Designing a minibinder against a HEAT repeat protein

The starting design is a helical minibinder of 69 residues that lays its first helix against a HEAT repeat domain-containing protein from Actinomycetota.

Target sequence, possibly one domain of the protein: MMLGLERRRLIRALVDGDEAERWAAAQALSGRSDRRTVRSVERILEDGGEDAPRAAAAYVLGFSGEIDAAALLARTLADREESVVVRAYAAEALGHLLQYETVLAEVRAAIRGGLRDPAAEVRFWSAFAAGVLGLQETHPHLVHLADTDGNEIAGWWTVAEEAEWALRVLNGEEDPPLPQRA

Starting design: MKLFKTVYKRIFMRLGLEELEEQVKIFEELKKKFEENNVDIKSEAYILFETIFEALKEVYEEAKEEAEK

A model of the two together, with the target as the first chain:
């Protein structure tokens, strides 16, 4: 269990820190958070405010082990009034959170919608989630993205390349190699 | 339970070169401790360790190459 002063410091850094401080706090909170901390992180994502703290909150939830957070992440991903960065991190977080779990219909629908999202970052991380979570119903649209979507995600690769990776996972390959970063 | 090396790679890919170097040193020390304690290399704990360390080393080498450009 994380000490109360340390938890408060990390939550404050997540909300009020600069980019480096916020992501250091997100990494420190990931995988180390109790239920009280997870609820605090959920409130950051739910209650508005700036996109960067909310994106970092979504990332932390992906490593929380709190399966009940999946509904919030799915609603975040599906909310087209939500910013691109927050939707993209919600998609990534679902992939991390729900590995080896039953994936409920609301989450499956949100990821399917994310594969058609107007923002390339959201399509990229939705493809990641579809592959990792084994969402076989997404296979035809992943083929479409693999054939057509050359948008490059800064620091990563193209949506098409991510869709190809996801297809290899869905087709039964264990741990296909990642594409080269651009 | 299947282990996705590439998922761990994605985690490490968010780290800078200096942070990666620190992680490599930590994992090298852990490897020495496994060896000193004669840990079974077929155990789940060792296989997990090797999977994560392999992911880290791949990311670290790529980051070093990129830094030389």
């Amino acid at each position: 269990m994380m000490l109360g002063l340390e938890r408060r410091r990390l939550i404050r850094a997540l909300v009020d820190g600069d980019e480096a401080e916020r992501w250091a706090a997100a990494q420190a909170l990931s995988g180390r958070s109790d239920r009280r901390t997870v609820r605090s992180v959920e409130r950051i994502l739910e209650d508005g405010g700036e996109d960067a703290p909310r994106a970092a909150a979504a990332y932390v939830l992906g490593f929380s082990g709190e399966i009940d957070a999946a509904a919030l992440l799915a609603r975040t991903l599906a909310d087209r009034e939500e910013s691109v960065v927050v939707r993209a991190y919600a998609a990534e977080a679902l992939g991390h959170l729900l590995q080896y779990e039953t994936v409920l219909a609301e989450v499956r629908a949100a990821i399917r919608g994310g594969l058609r999202d107007p923002a390339a970052e959201v399509r990229f991380w939705s493809a990641f989630a579809a592959g990792v979570l084994g969402l076989q119903e997404t296979h035809p649209h992943l083929v479409h993205l693999a054939d057509t979507d050359g948008n490059e995600i800064a620091g990563w690769w193209t949506v098409a390349e991510e869709a190809e990776w996801a297809l290899r996972v869905l087709n039964g390959e264990e741990d296909p190699p990642l594409p080269q970063r651009a | 339970m299947k282990l996705f090396k590439t998922v761990y790679k994605r985690i490490f890919m968010r780290l800078g070169l200096e942070e990666l170097e620190e992680q490599v040193k930590i994992f090298e020390e852990l490897k020495k401790k496994f060896e000193e304690n004669n840990v079974d290399i077929k155990s789940e704990a060792y296989i997990l360790f090797e999977t994560i360390f392999e992911a880290l080393k791949e990311v670290y080498e790529e980051a070093k190459e990129e830094a030389e450009k």

Along that helix, the binder's Arg10 and Arg14 lie among target aromatic rings and form salt bridges with target Glu162 and Glu92, respectively. Binder Ile11 and Met13 add nonpolar contacts, while the binder's opening residues hydrogen-bond to target Tyr100 and Asp175. All structures and effects on binding here are computed, so they are plausible estimates rather than measurements.

Each candidate mutates the current lead, meaning the best binder so far, and its mutations carry forward only if it ranks better.

Problem 1. Arg10 touches target Phe128, Trp156, Glu162 and Leu178, Arg14 touches target Tyr59, Tyr89, Glu92 and Trp156, and Glu62 in helix 3 has no lasting contact. How do R10H, R14A and E62Y fare together? Solution. The candidate ranks far worse than the start and cannot be placed reliably on the target. Losing both arginines' reach and charge is the likely cause, though no mutation is isolated.

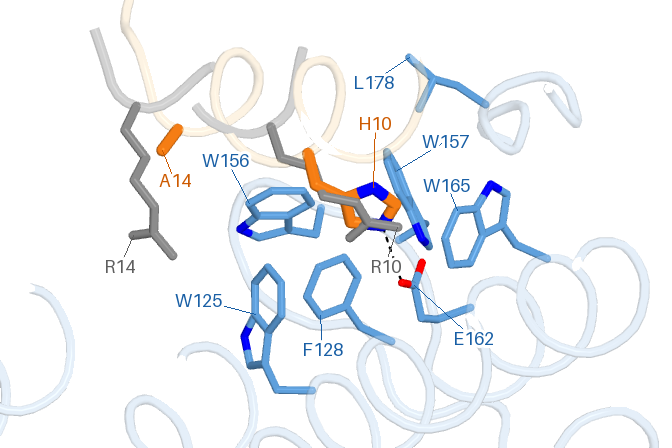
R10H and R14A near target Phe128, Trp156 and Glu162, with old side chains gray, new ones orange and target residues blue. Throughout, dashed lines are the polar contacts of just the one model drawn; the text counts only contacts that most of the models share.

Problem 2. Leu15, in the loop after helix 1, has no consistent partner on the target. What does L15F do? Solution. It ranks better and becomes the current lead. Phe15 rests against target Trp23 and Gln27, and binder Glu19 gains a hydrogen bond to that tryptophan. The larger, flat ring probably reaches a surface that leucine covers poorly.

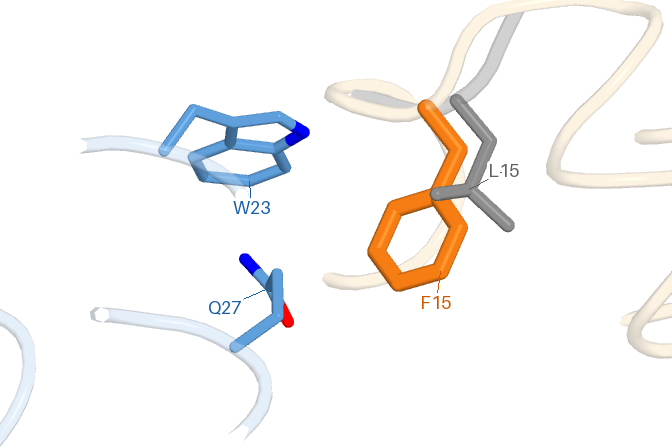
L15F beside target Trp23 and Gln27.

Problem 3. Phe27 in helix 2 makes no sustained contact with the target. Does adding a hydroxyl through F27Y matter? Solution. The ranking is essentially unchanged. Tyr27 also stays clear of the target, presumably leaving the hydroxyl nothing to contribute there.

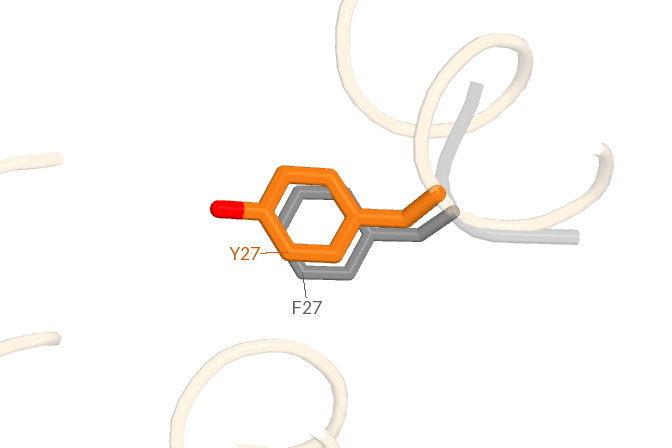
F27Y, with no target residue close enough to draw.

Problem 4. Lys2 in the opening loop touches target Glu174, while Arg10 keeps its salt bridge amid target Phe128, Trp156, Trp165 and Leu178. What follows from K2D with R10S? Solution. The calculation strongly disfavors the pair and finds no dependable binding arrangement. Serine may be too short to cover the rings, and aspartate may repel target Glu174, but their effects cannot be separated.

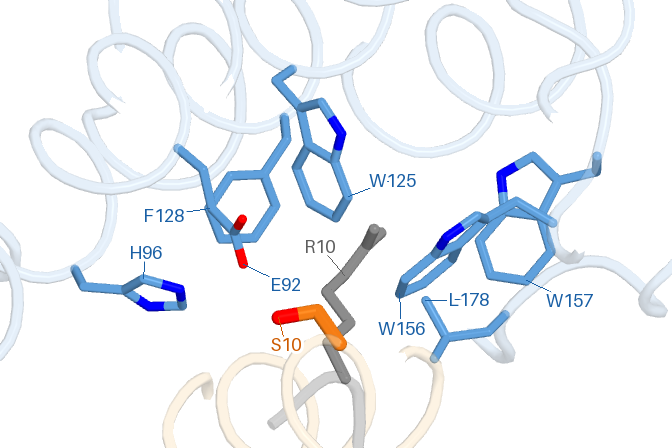
R10S near target Trp125, Phe128 and Trp156.

Problem 5. Leu48 in helix 3 does not regularly meet the target. How does L48D, which adds a negative charge, rank? Solution. It comes out about level with the current lead and is not kept. Asp48 finds no target partner either, which probably explains the tolerance.

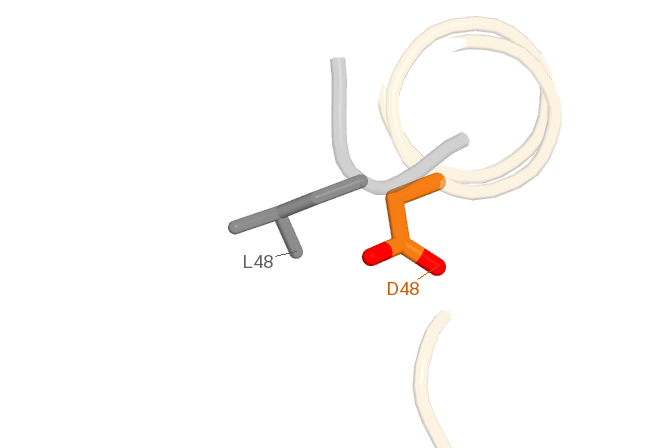
L48D, with no target residue within drawing range.

Problem 6. Met1 leans on target Tyr100. Arg14 lies against target Trp23 and Trp156, hydrogen-bonds to target Tyr89 and pairs with target Glu92. What happens with M1F and R14L? Solution. Together they are predicted to be very damaging, and the binder's placement becomes uncertain. Leucine can make neither of arginine's polar interactions, a plausible cause, although Phe1 may contribute.

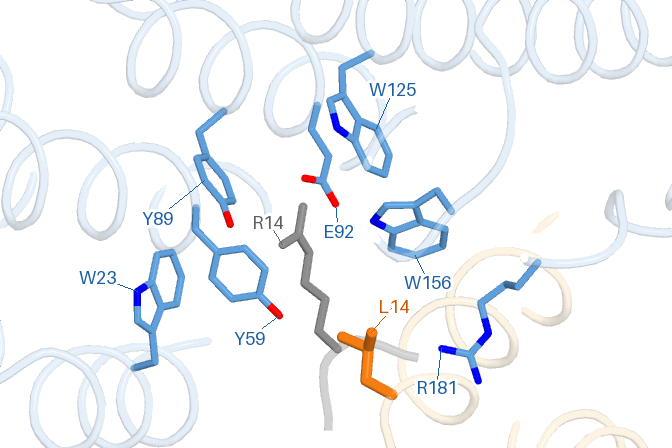
R14L among target Trp23, Tyr89, Glu92 and Trp156.

Problem 7. Arg10 stretches past the target's aromatic rings to its Glu162. How does R10N fare alone? Solution. It ranks far worse, with no convincing fit to the target. This single mutation shows that position 10 matters: a short, polar amide probably cannot fill the space between the rings.

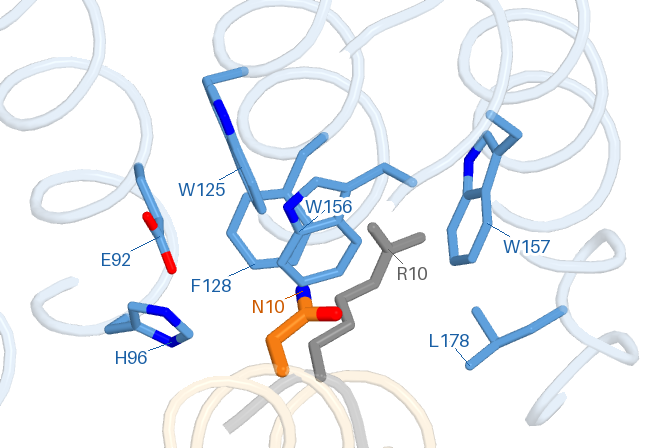
R10N near target Phe128, Trp156 and Leu178.

Problem 8. Leu3 in the opening loop grazes target Asp175, Thr6 in helix 1 hydrogen-bonds to that aspartate and touches target Leu178, and Phe15 covers target Trp23 and Gln27. What do L3V, T6S and F15L do? Solution. The set is predicted to be tolerated, with no real change in rank. Ser6 keeps the hydrogen bonds and meets target Trp165, while Val3 and Leu15 only brush the target. Binder Phe4 and Arg10 gain contacts with target Val132 and Trp125, respectively, and Met13 loses a backbone hydrogen bond to target Arg181. Gains and losses may cancel.

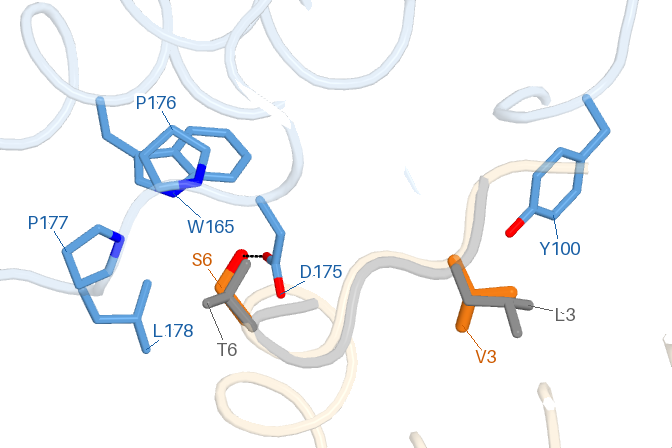
T6S and L3V with target Tyr100, Trp165 and Asp175.

Problem 9. Ile11 in helix 1 sits against target Phe63 and His96. What comes of trimming one carbon with I11V? Solution. The rank hardly moves, so Ile11 stays. Valine holds target Phe63 but loses His96, while binder Phe4 picks up target Val132. The histidine contact appears dispensable here.

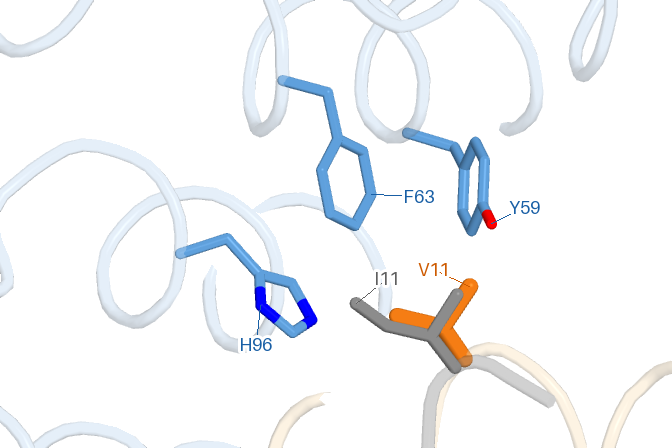
I11V beside target Tyr59, Phe63 and His96.

Problem 10. Met1 contacts target Tyr100, and Leu48 has no regular target partner. How does M1K combined with L48D rank? Solution. The calculation favors this candidate, and both mutations enter the current lead. Lys1 still touches target Tyr100, Asp48 stays out of contact, and binder Phe4 gains target Val132. Since L48D alone is neutral, M1K or the pairing seems responsible, but the contacts offer no clear explanation.

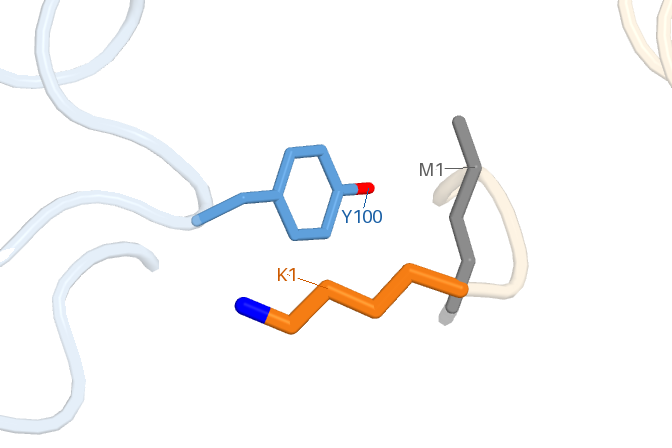
M1K next to target Tyr100.

Problem 11. Phe4 in the opening loop now covers target Val132 and Val169, Thr6 engages target Asp175 and Leu178, and Phe27 remains off the interface. What results from F4L, T6S and F27Y? Solution. The candidate ranks much worse. Neither Leu4 nor Tyr27 holds a target contact, and Ser6 retains only its hydrogen bonds. Binder Leu3 takes over the two valines, while Lys2 and Lys5 lose backbone hydrogen bonds to the target. A shifted opening loop may be the cost.

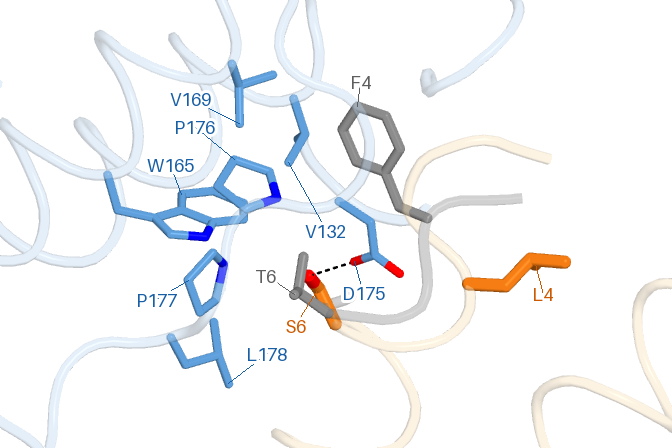
T6S and F4L near target Val132, Val169 and Asp175.

Problem 12. Thr6 hydrogen-bonds to target Asp175, and Arg14 makes polar links to target Tyr89 and Glu92. What is the effect of T6L with R14I? Solution. Heavy damage is predicted, and no trustworthy complex emerges. Neither hydrocarbon side chain can donate a hydrogen bond, so either mutation could be responsible.

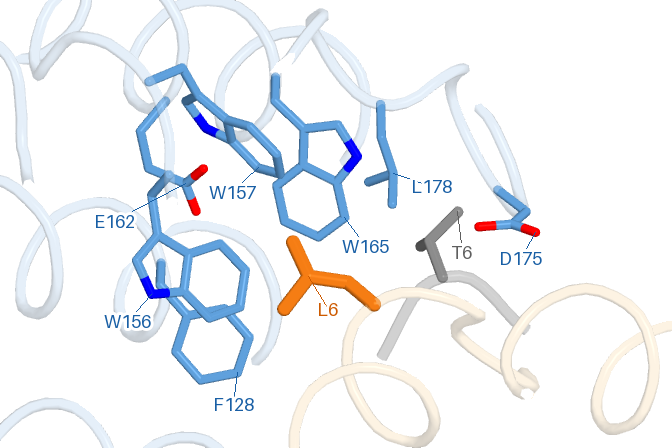
T6L near target Trp165, Asp175 and Leu178.

Problem 13. Lys1 touches target Tyr100, Met13 in helix 1 nestles against target Trp156, Trp157 and Arg181, and Phe15 meets target Trp23 and Gln27. How do K1M, M13E and F15Y fare? Solution. They are strongly disfavored by the calculation, which leaves the binder's position unresolved. Burying a carboxylate against two tryptophans is probably costly, even with an arginine nearby, though the other mutations may share the blame.

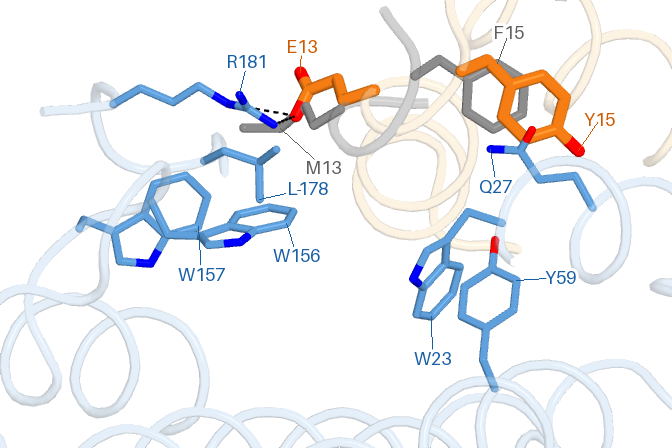
M13E and F15Y with target Trp23, Trp156, Trp157 and Arg181.

Problem 14. Phe4 contacts target Val132 and Val169, Thr6 target Asp175 and Leu178, and Ile11 target Phe63 and His96. What if F4L, T6S and I11V shrink all three? Solution. The candidate roughly ties with the current lead, which stays. Leu4 touches target Val169 and Asp175, Ser6 keeps its hydrogen bonds and adds target Trp165, and Val11 retains target Phe63. F4L and T6S also occur in candidate 11, so their effect apparently depends on context, in a way the contacts do not fully explain.

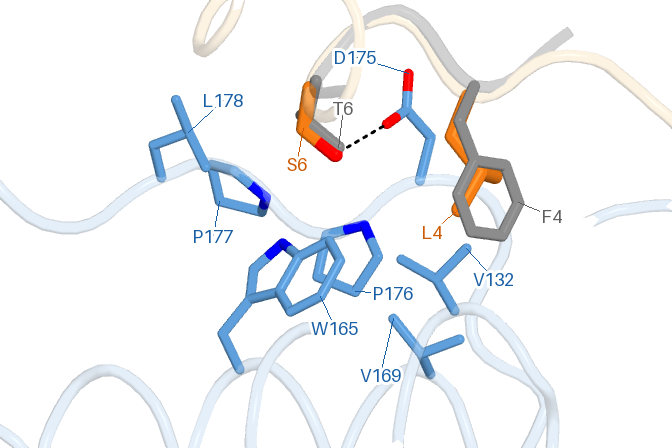
T6S and F4L beside target Trp165, Val169 and Asp175.

Problem 15. Lys2 forms a salt bridge with target Glu174 and a backbone hydrogen bond to target Tyr100. Val7 in helix 1 touches target Phe128, and Glu19 in helix 2 hydrogen-bonds to target Trp23. Where do K2V, V7I and E19D leave the design? Solution. It ranks far worse. Val2 only skims its partners, Ile7 moves to target Phe63 and His96, and Asp19 trades the hydrogen bond for contact with target Gln27. Binder Phe4 also leaves the target's valines. Lost polar links and rearranged packing probably outweigh a new salt bridge from Lys5 to target Asp175.

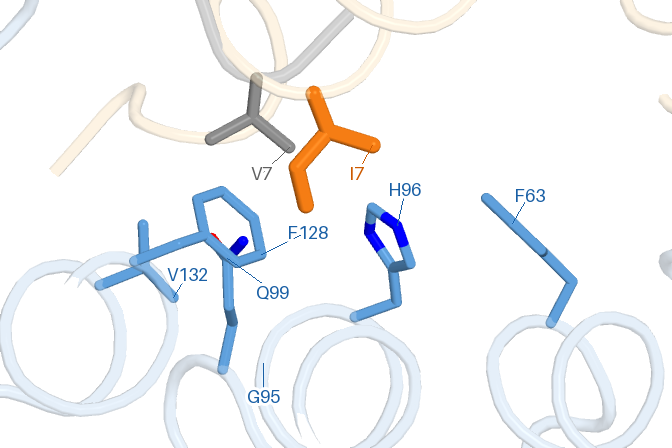
V7I among target Phe63, His96 and Phe128.

Problem 16. Lys1 rests on target Tyr100, Phe4 on target Val132 and Val169, and Phe15 on target Trp23 and Gln27. What do K1M, F4P and F15L bring? Solution. The trio is predicted to be highly damaging. All three new residues make only glancing contact, and binder Lys2 loses its hydrogen bond and salt bridge. Thinner packing at both ends of helix 1 is a likely reason, and proline may also constrain the loop.

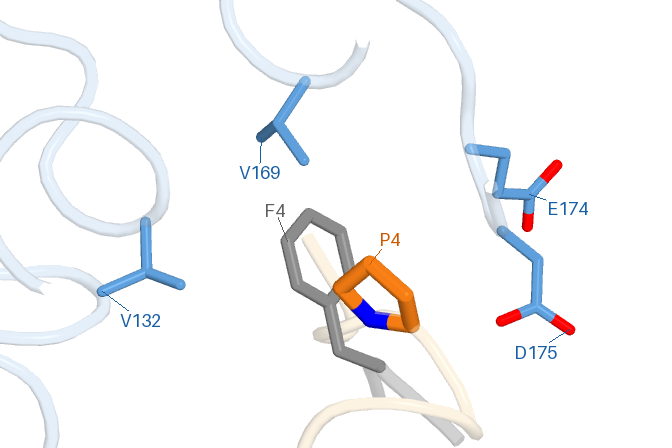
F4P near target Val132, Val169, Glu174 and Asp175.

Problem 17. Leu3 now touches target Tyr100, Thr6 engages target Asp175 and Leu178, and Arg10 pairs with target Glu162 beside Phe128, Trp156 and Leu178. How do L3V, T6S and R10M rank? Solution. The combination is predicted to be advantageous and becomes the current lead. Met10 gives up the salt bridge but keeps the packing and adds target Phe124, Trp125 and Trp157. Ser6 keeps its hydrogen bonds and gains target Trp165, Val3 merely brushes target Tyr100, and Phe4 loses target Val132. Long, flexible and nonpolar, methionine plausibly fills this aromatic pocket where histidine, serine and asparagine fall short, although no candidate isolates R10M.

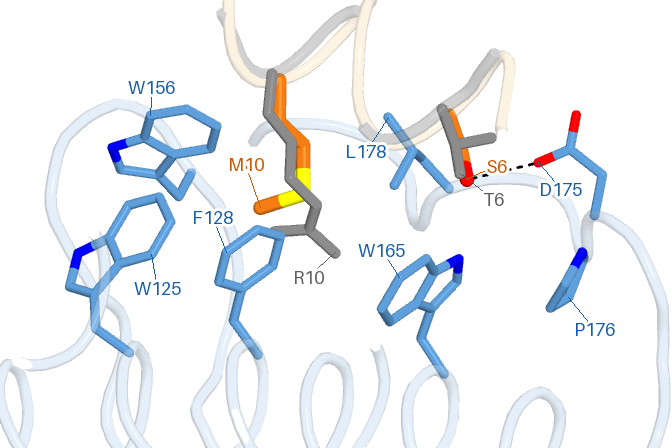
R10M and T6S with target Trp125, Phe128, Trp156, Trp165 and Asp175.

Candidate 17 is the best design overall. It carries M1K, L3V, T6S, R10M, L15F and L48D, ranks far better than the start, and has a confidently predicted interface.

Final design: KKVFKSVYKMIFMRFGLEELEEQVKIFEELKKKFEENNVDIKSEAYIDFETIFEALKEVYEEAKEEAEK

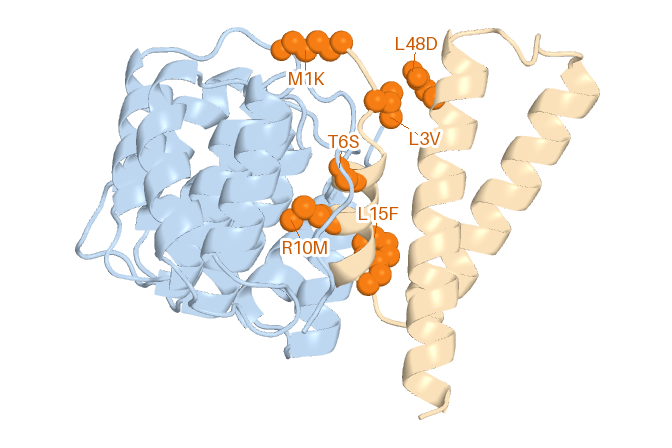
The whole final complex, with the target pale blue, the binder pale orange and side chains that differ from the start as orange spheres.

The predictions favor a binder whose first helix carries the interface. Position 10 needs a long side chain for the pocket around target Phe128 and Trp156: arginine serves, and the best design uses methionine without the salt bridge. Position 14 appears to need arginine for target Tyr89 and Glu92, and position 13 a nonpolar residue such as methionine against target Trp156 and Trp157, though neither is mutated alone. Serine or threonine at position 6 supplies a hydroxyl to target Asp175, and isoleucine or valine at position 11 covers target Phe63.

Around that core, the calculation favors Phe15 against target Trp23, and the best design retains Val7, Glu19 and the backbone hydrogen bonds from Lys2 and Lys5. It disfavors short polar residues at position 10, along with combinations that remove Arg14, put a negative charge at position 13 or pull the opening loop away from its target partners.